Student: A phenylalanine on a strand of our target, a polyketide cyclase, lies against two helices of a 79-residue minibinder.

The target sequence is: MWTYEHSIETDAAPEAIWGLWADVPNWGDWNADIANIRISGPFEAGAEIVMTPAGDDPVHLLVAETAVNELFVDEARFDGLLLRTTHRLDQGESLRTQVTYRMEITGTGADEVGPQIGPAITGDWPDTMAALVQLAQAR

The starting binder is: SPGLTPEEKAMINPFIAKILEYWVKTGKMSEEDAKEILSIALSGKVPWKDVFKIMQEKNKGNYQKDLKRALRRILGFIN

Modelled complex:
Amino acid sequence: MWTYEHSIETDAAPEAIWGLWADVPNWGDWNADIANIRISGPFEAGAEIVMTPAGDDPVHLLVAETAVNELFVDEARFDGLLLRTTHRLDQGESLRTQVTYRMEITGTGADEVGPQIGPAITGDWPDTMAALVQLAQAR
Amino acid sequence: SPGLTPEEKAMINPFIAKILEYWVKTGKMSEEDAKEILSIALSGKVPWKDVFKIMQEKNKGNYQKDLKRALRRILGFIN
């Protein structure tokens, strides 16, 4: 298994960030790579997300888990690999929200391939997460 | 390490091949370099770390950006 996580803090409430996550068609407002995105139904386990990056072919993700104002998980598979991305909100006593993105790469060869591919997959998380919380704070 | 498991060997060809295919198609690597790297990977004599190191050395663009783009097409993910 290969794992990586990144966390930031914000004054935005968990509900403000959840509102942006649940509004899948507008993820392009805080994720510059997205040209088009849609979801097959409610933002719940079992929904399929189809995202078209700028200048690239569409990609597909499965919404694996949601807990309103707390977390959502998406999954993608190729051959014997599984990419599981957890997005979590925690609120401490300081009234600040901690936003955590965590990736888990599992399956055949994950220990060997994960370190080689994981940094490229997660490398722009600091920028994307900063844009997310900045937009949440403006609301 | 030089000793890839049978499962790792079975996975390496389609994964590496797809990255190299996208890089050739998008002008990030020559067909000659891609064929050489794939031959090295298929030999099973070179650890994945060293195969990826050669891929990085031969990539004509920005390695992290080009790798992310290829991986997104292969695996599907949204940052």

What surrounds that residue?

Tutor: That is target F78, met by binder helices 1 and 4. The site also includes a target helix bearing V113, I117, A120 and I121, and the acidic D33, D56 and D124. Every structure and outcome we discuss is a computed prediction, untested by experiment.

Student: The first mutant combines E8→Q and I74→V. Binder E8, in helix 1, touches target G109 near the like-charged E112, while I74, in helix 4, touches target F78. What happens to predicted binding?

Tutor: It probably stays level, so the start remains the incumbent, our best design so far. Q8 hydrogen-bonds to target E112 and V74 still meets F78. Relieving that repulsion brings no evident gain in this pairing.

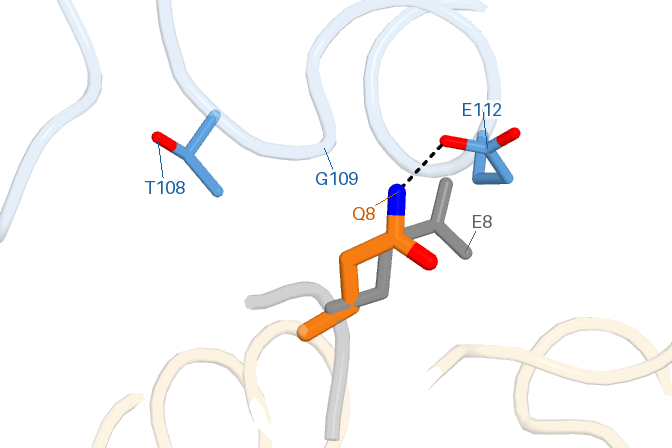
E8→Q is shown with the old side chain gray, the new one orange, and target T108, G109 and E112 blue. Dashes in these pictures mark polar contacts in a single prediction; the discussion ignores those that don't recur across predictions.

Student: Binder K49, in helix 3, only grazes target Q116. What's the modelled outcome of K49→A?

Tutor: No meaningful shift, and the incumbent stays. Alanine grazes Q116 too, which suggests the lysine contributes little.

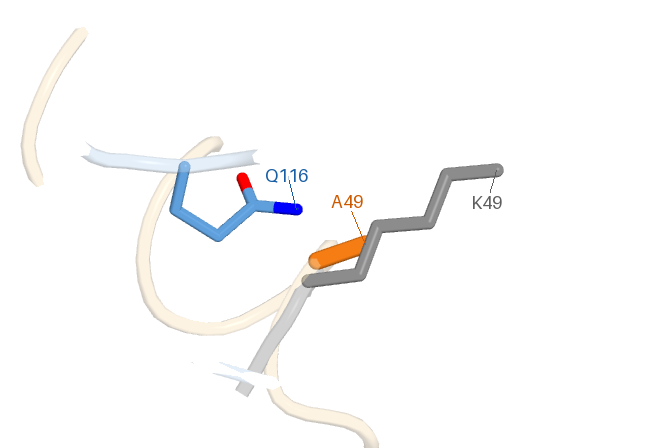
K49→A is shown beside target Q116.

Student: In binder helix 4, Y63 brushes target Q116, while R72 forms a salt bridge with target D33 and rests on P53. Which direction does binding move with Y63→Q and R72→K?

Tutor: Sharply downward, by prediction. Q63 has no stable contact, and K72 touches target M51 instead of bridging to D33. Lysine keeps the charge but may lack arginine's reach, though either substitution could be responsible.

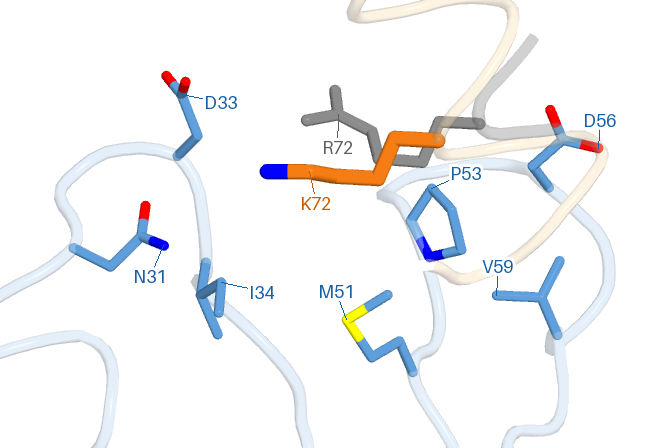
R72→K is shown among target D33, M51 and P53.

Student: Binder F15, in helix 1, lies against target F78, V113 and I117. What happens to affinity when F15→L is introduced?

Tutor: Predicted affinity rises, and this mutant becomes the incumbent. L15 keeps only the F78 contact, while binder R73 moves from target D56 to D57. A smaller side chain might let the helices settle better, but the contacts don't establish why.

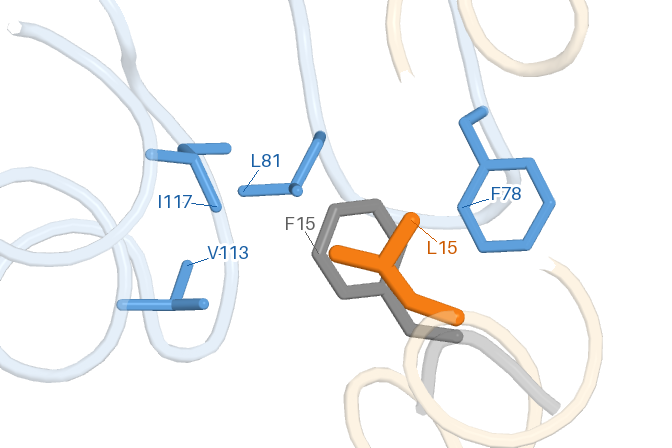
F15→L is shown with target F78, V113 and I117.

Student: Binder K68, in helix 4, bridges to target D33 and D124 and touches A120. Does K68→I make this binder stickier?

Tutor: No, it is predicted to be far less sticky. Isoleucine contacts target A120 and I121, but that nonpolar packing apparently cannot replace a positive charge between two carboxylates.

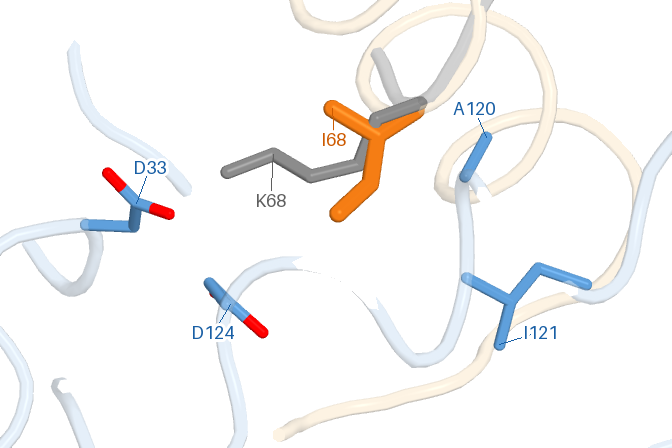
K68→I is shown with target D33, A120, I121 and D124.

Student: Further along that helix, L75 nestles against target F78 and L83. What happens when the binder carries L75→K?

Tutor: Modelled binding deteriorates greatly. The pose shifts, K75 merely skims target R77, and binder F77 leaves target I121. The likely cause is the cost of putting a charge into a hydrophobic patch.

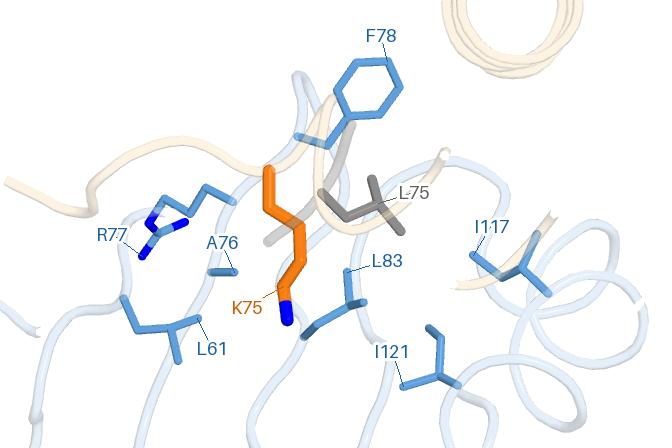
L75→K is shown with target R77, F78 and L83.

Student: Binder I78, in the tail loop, contacts target W27, M51 and L61. What's the binding outcome of I78→L?

Tutor: No real shift is predicted, so the incumbent stands. Leucine keeps target W27 and L61, trading M51 for I49 and D74. This pocket seems to accept either branching pattern.

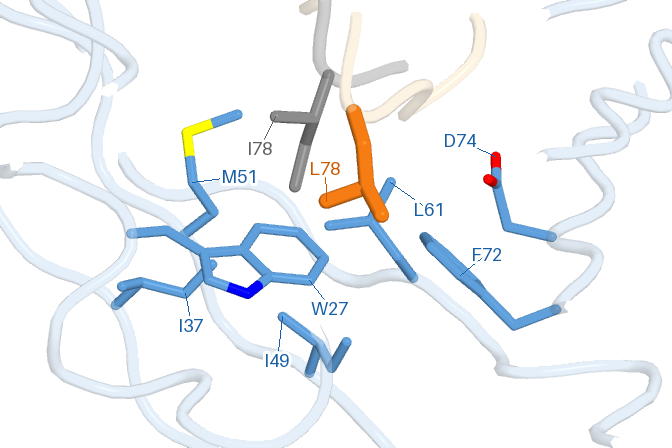
I78→L is shown among target W27, I49, M51, L61 and D74.

Student: Binder Q64, in helix 4, hydrogen-bonds to the backbone of target A120. Which way does predicted binding move with Q64→E?

Tutor: Nowhere; it stays flat. Glutamate lacks the amide donor and only brushes target P119 and A120. Either that bond matters little, or a new salt bridge from binder R69 to target D56 compensates.

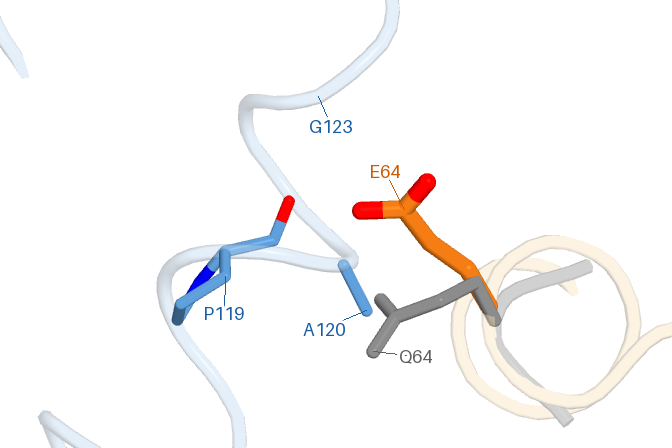
Q64→E is shown near target P119 and A120.

Student: Binder E7, in helix 1, grazes target T108, and R73, in helix 4, bridges to target D57. What happens to affinity with E7→T and R73→E?

Tutor: Computed affinity holds steady, and neither is kept. T7 rests on target T108. E73 sits near the like charges of target D56 and D57 but hydrogen-bonds to the D57 backbone, perhaps offsetting the repulsion.

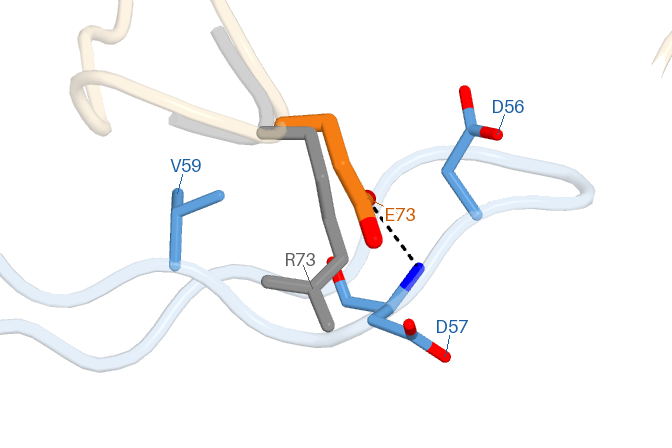
R73→E is shown beside target D56 and D57.

Student: In binder helix 4, L67 covers target A120, and R72 meets target D33 and P53. Do L67→K and R72→E make the binder stickier?

Tutor: No, far less sticky in the prediction. No reliable pose emerges, so new contacts can't be described. Plausibly E72 repels target D33 and K67 spoils a nonpolar contact, but their effects aren't separable.

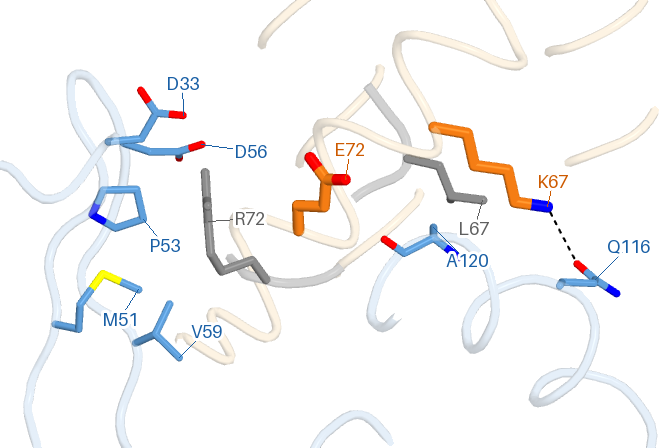
R72→E and L67→K are shown with target D33, P53 and A120.

Student: Binder W23, in helix 1, has no lasting target contact. The terminal N79 hydrogen-bonds with target N31 and the I121 backbone, and touches D124 and W125. What happens with W23→F and N79→I?

Tutor: Binding is expected to stay level. F23 remains uninvolved, while I79 reaches target W27, W30, F72 and H87 and bonds through its backbone to W125. Lost polar contacts may cancel the added packing.

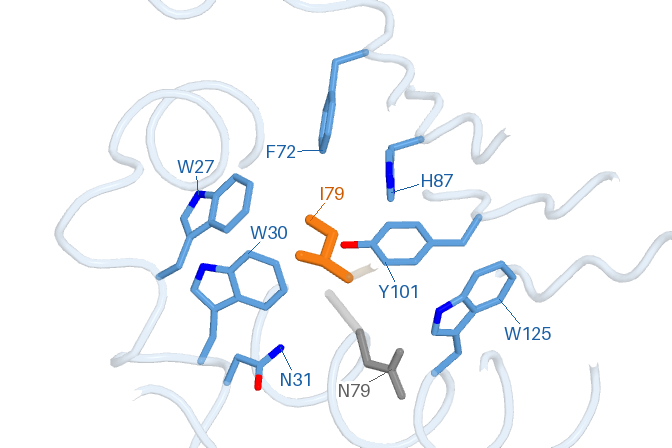
N79→I is shown among target W27, W30, F72, H87 and W125.

Student: What's the outcome of N79→I alone, starting from those same asparagine contacts?

Tutor: No appreciable shift in computed binding, so asparagine stays. Isoleucine finds the same aromatic pocket, and in both mutants binder K68 loses its bridge to target D33. It looks like an even trade, with W23→F adding little.

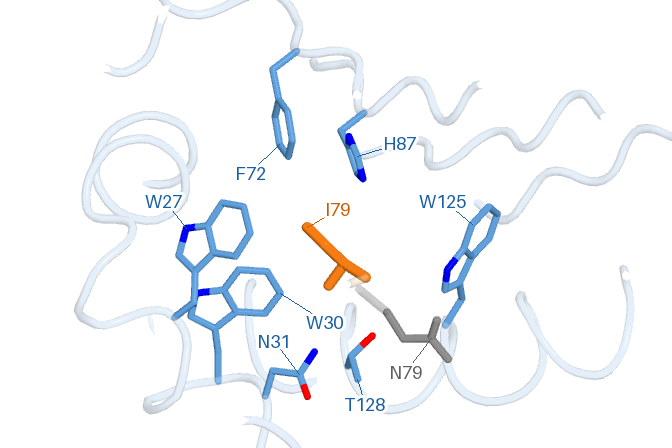
N79→I is shown with target W27, W30, N31 and W125.

Student: Binder F52, in helix 3, spans target V113, Q116 and I117. Which direction does binding move with F52→Q?

Tutor: Downward, according to the prediction. Glutamine retains only Q116. Although binder W48 picks up target E112 and Q116, that apparently doesn't replace a ring covering the valine and isoleucine.

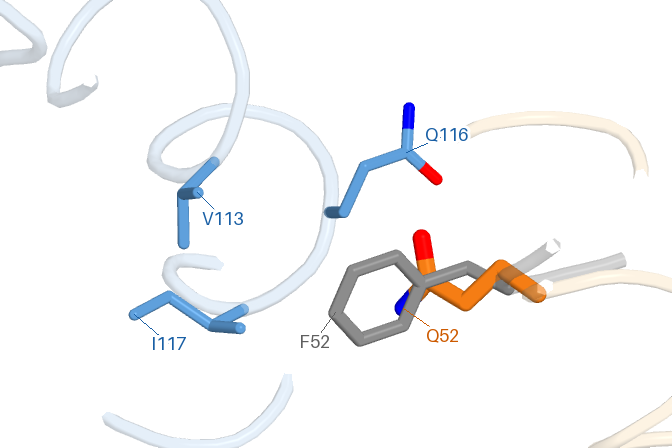
F52→Q is shown against target V113, Q116 and I117.

Student: In the incumbent, W48 of helix 3 makes no consistent contact, and R73 pairs with target D57. What happens to affinity when W48→Y and R73→Q are introduced?

Tutor: Modelled affinity rises, and both join F15→L in the new incumbent. Y48 touches target E112, while Q73 lies against target D56 and D57 and hydrogen-bonds to the D57 backbone. Binder M11 and I12 also gain contacts, with target D79 and E112 respectively. The fit may be closer overall, but neither substitution can take sole credit.

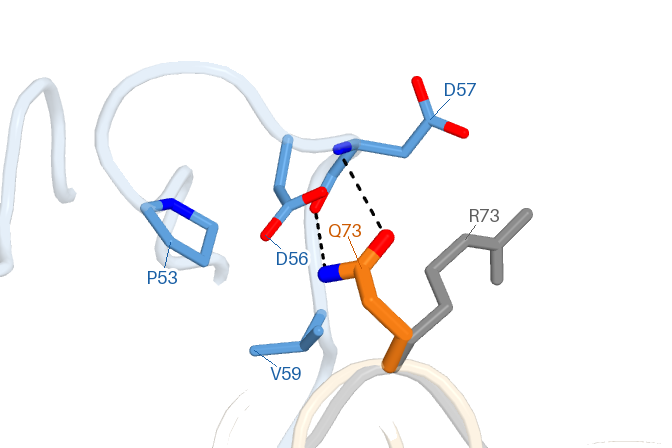
R73→Q is shown beside target D56 and D57.

Student: Binder F77, in the tail, leans on target L83 and I121. Does F77→L make it stickier?

Tutor: No, about equally sticky by prediction, so F77 stays. Leucine keeps I121 and loses L83, while binder P14 gains target F78. A smaller hydrophobic residue seems adequate here.

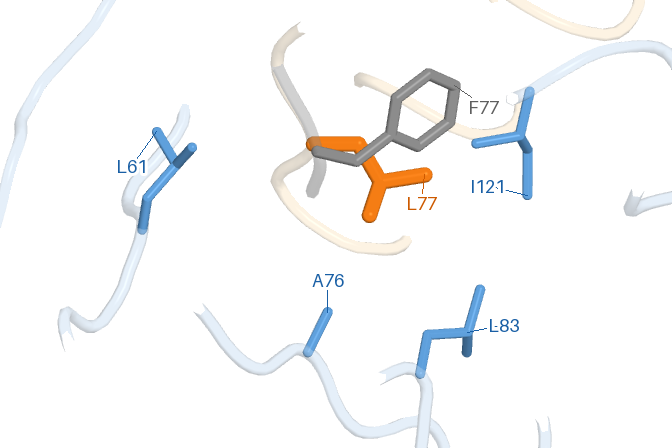
F77→L is shown with target L83 and I121.

Student: Binder L67 sits on target A120, and Q73 engages target D56 and D57. What happens when helix 4 carries L67→E and Q73→I?

Tutor: Predicted binding deteriorates severely. E67 makes no stable contact, I73 keeps only D56, and binder K68 and N79 lose interactions too. Both mutants that put a charge at position 67 fare badly, suggesting it needs a nonpolar residue, though each carries a second substitution.

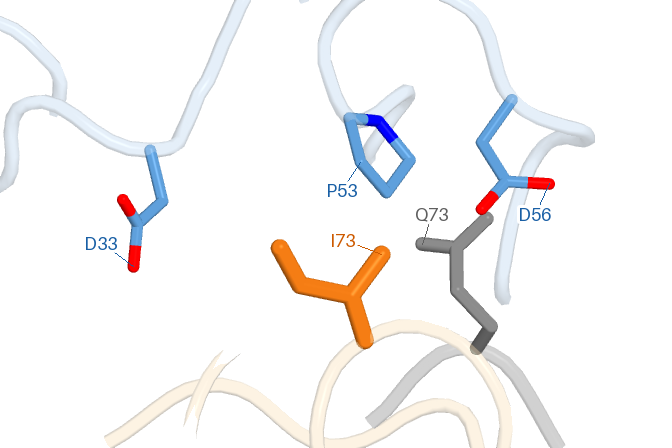
Q73→I is shown near target D33, P53 and D56, with the old binder laid onto the new pose.

Student: Back at binder L75, against target F78 and L83, what's the outcome of L75→V?

Tutor: No meaningful shift is computed, and the incumbent holds. Valine keeps both contacts and adds target A76 and R77. Set beside the lysine result, this suggests that nonpolar character matters more than exact size.

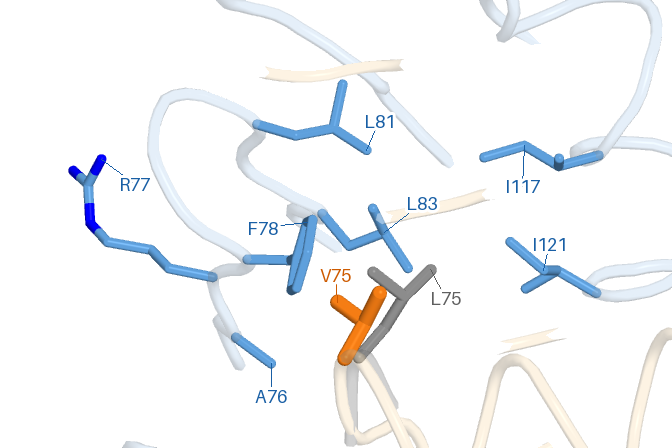
L75→V is shown among target A76, R77, F78 and L83.

Student: Binder L4, in the opening loop, touches target E112, and E8 touches target T108 and G109. Where does binding move with L4→Y and E8→Q?

Tutor: Nowhere; the prediction stays flat. Y4 adds a hydrogen bond to target E112, while Q8 only skims T108 and G109. A polar bond at the rim may gain little because water competes for it.

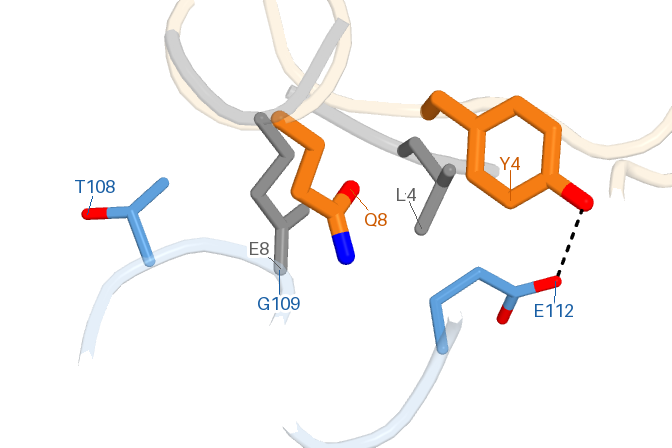
E8→Q and L4→Y are shown with target T108, G109 and E112.

Student: Binder Q64 bonds to the backbone of target A120, and the backbone of N79 bonds to target N31. What happens to affinity with Q64→V and N79→I?

Tutor: Expected affinity holds steady, so neither is carried forward. V64 rests on target A120, and I79 meets target W27, W30, L61, F72 and H87. Binder K68 loses its D33 bridge and F77 leaves target I121, possibly balancing those gains.

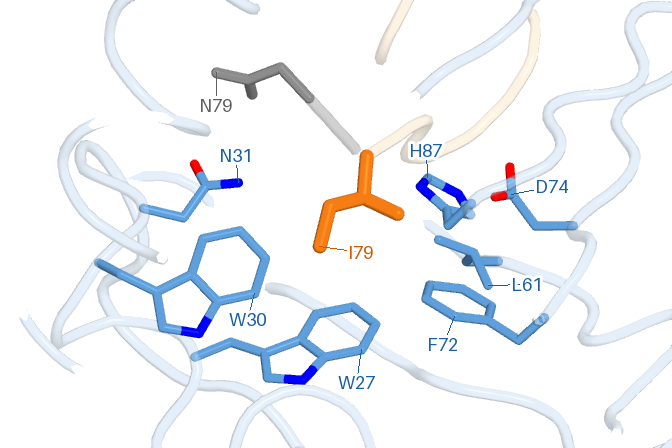
N79→I is shown among target W27, W30, L61, F72 and H87.

Student: Which design ranks best overall?

Tutor: The one carrying F15→L, W48→Y and R73→Q, which is predicted to bind far better than the start.

Its sequence is: SPGLTPEEKAMINPLIAKILEYWVKTGKMSEEDAKEILSIALSGKVPYKDVFKIMQEKNKGNYQKDLKRALRQILGFIN

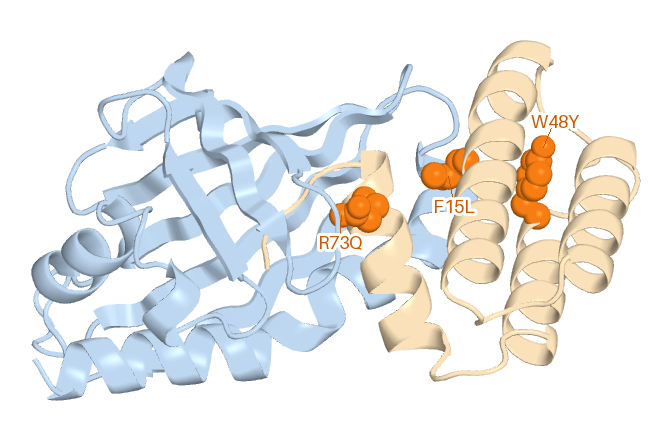
The final complex is shown with the target pale blue, the binder pale orange, and the side chains from F15→L, W48→Y and R73→Q as orange spheres.

Student: So what does this target want from a binder?

Tutor: The predictions favor a hydrophobic core flanked by well-placed positive charge. Binder position 75 suits leucine or valine against target F78 and L83, and position 52 prefers phenylalanine to glutamine over target V113 and I117. Binder L67 and L71 cover target A120, I117 and I121, although L71 is never varied. Binder K68 and R72 supply salt bridges to the patch formed by target D33 and D124, with the clearest evidence for K68.

They also favor leucine at binder position 15, and tyrosine at 48 together with glutamine at 73, so not every target carboxylate needs a positive partner. The tail tolerates hydrophobic swaps without evident gain, so more contacts need not mean better predicted binding. Avoid lysine at binder position 75, a polar replacement at 52 and loss of the charge at 68. On the less direct evidence of paired substitutions, also avoid putting a charge at 67 or replacing the arginine at 72.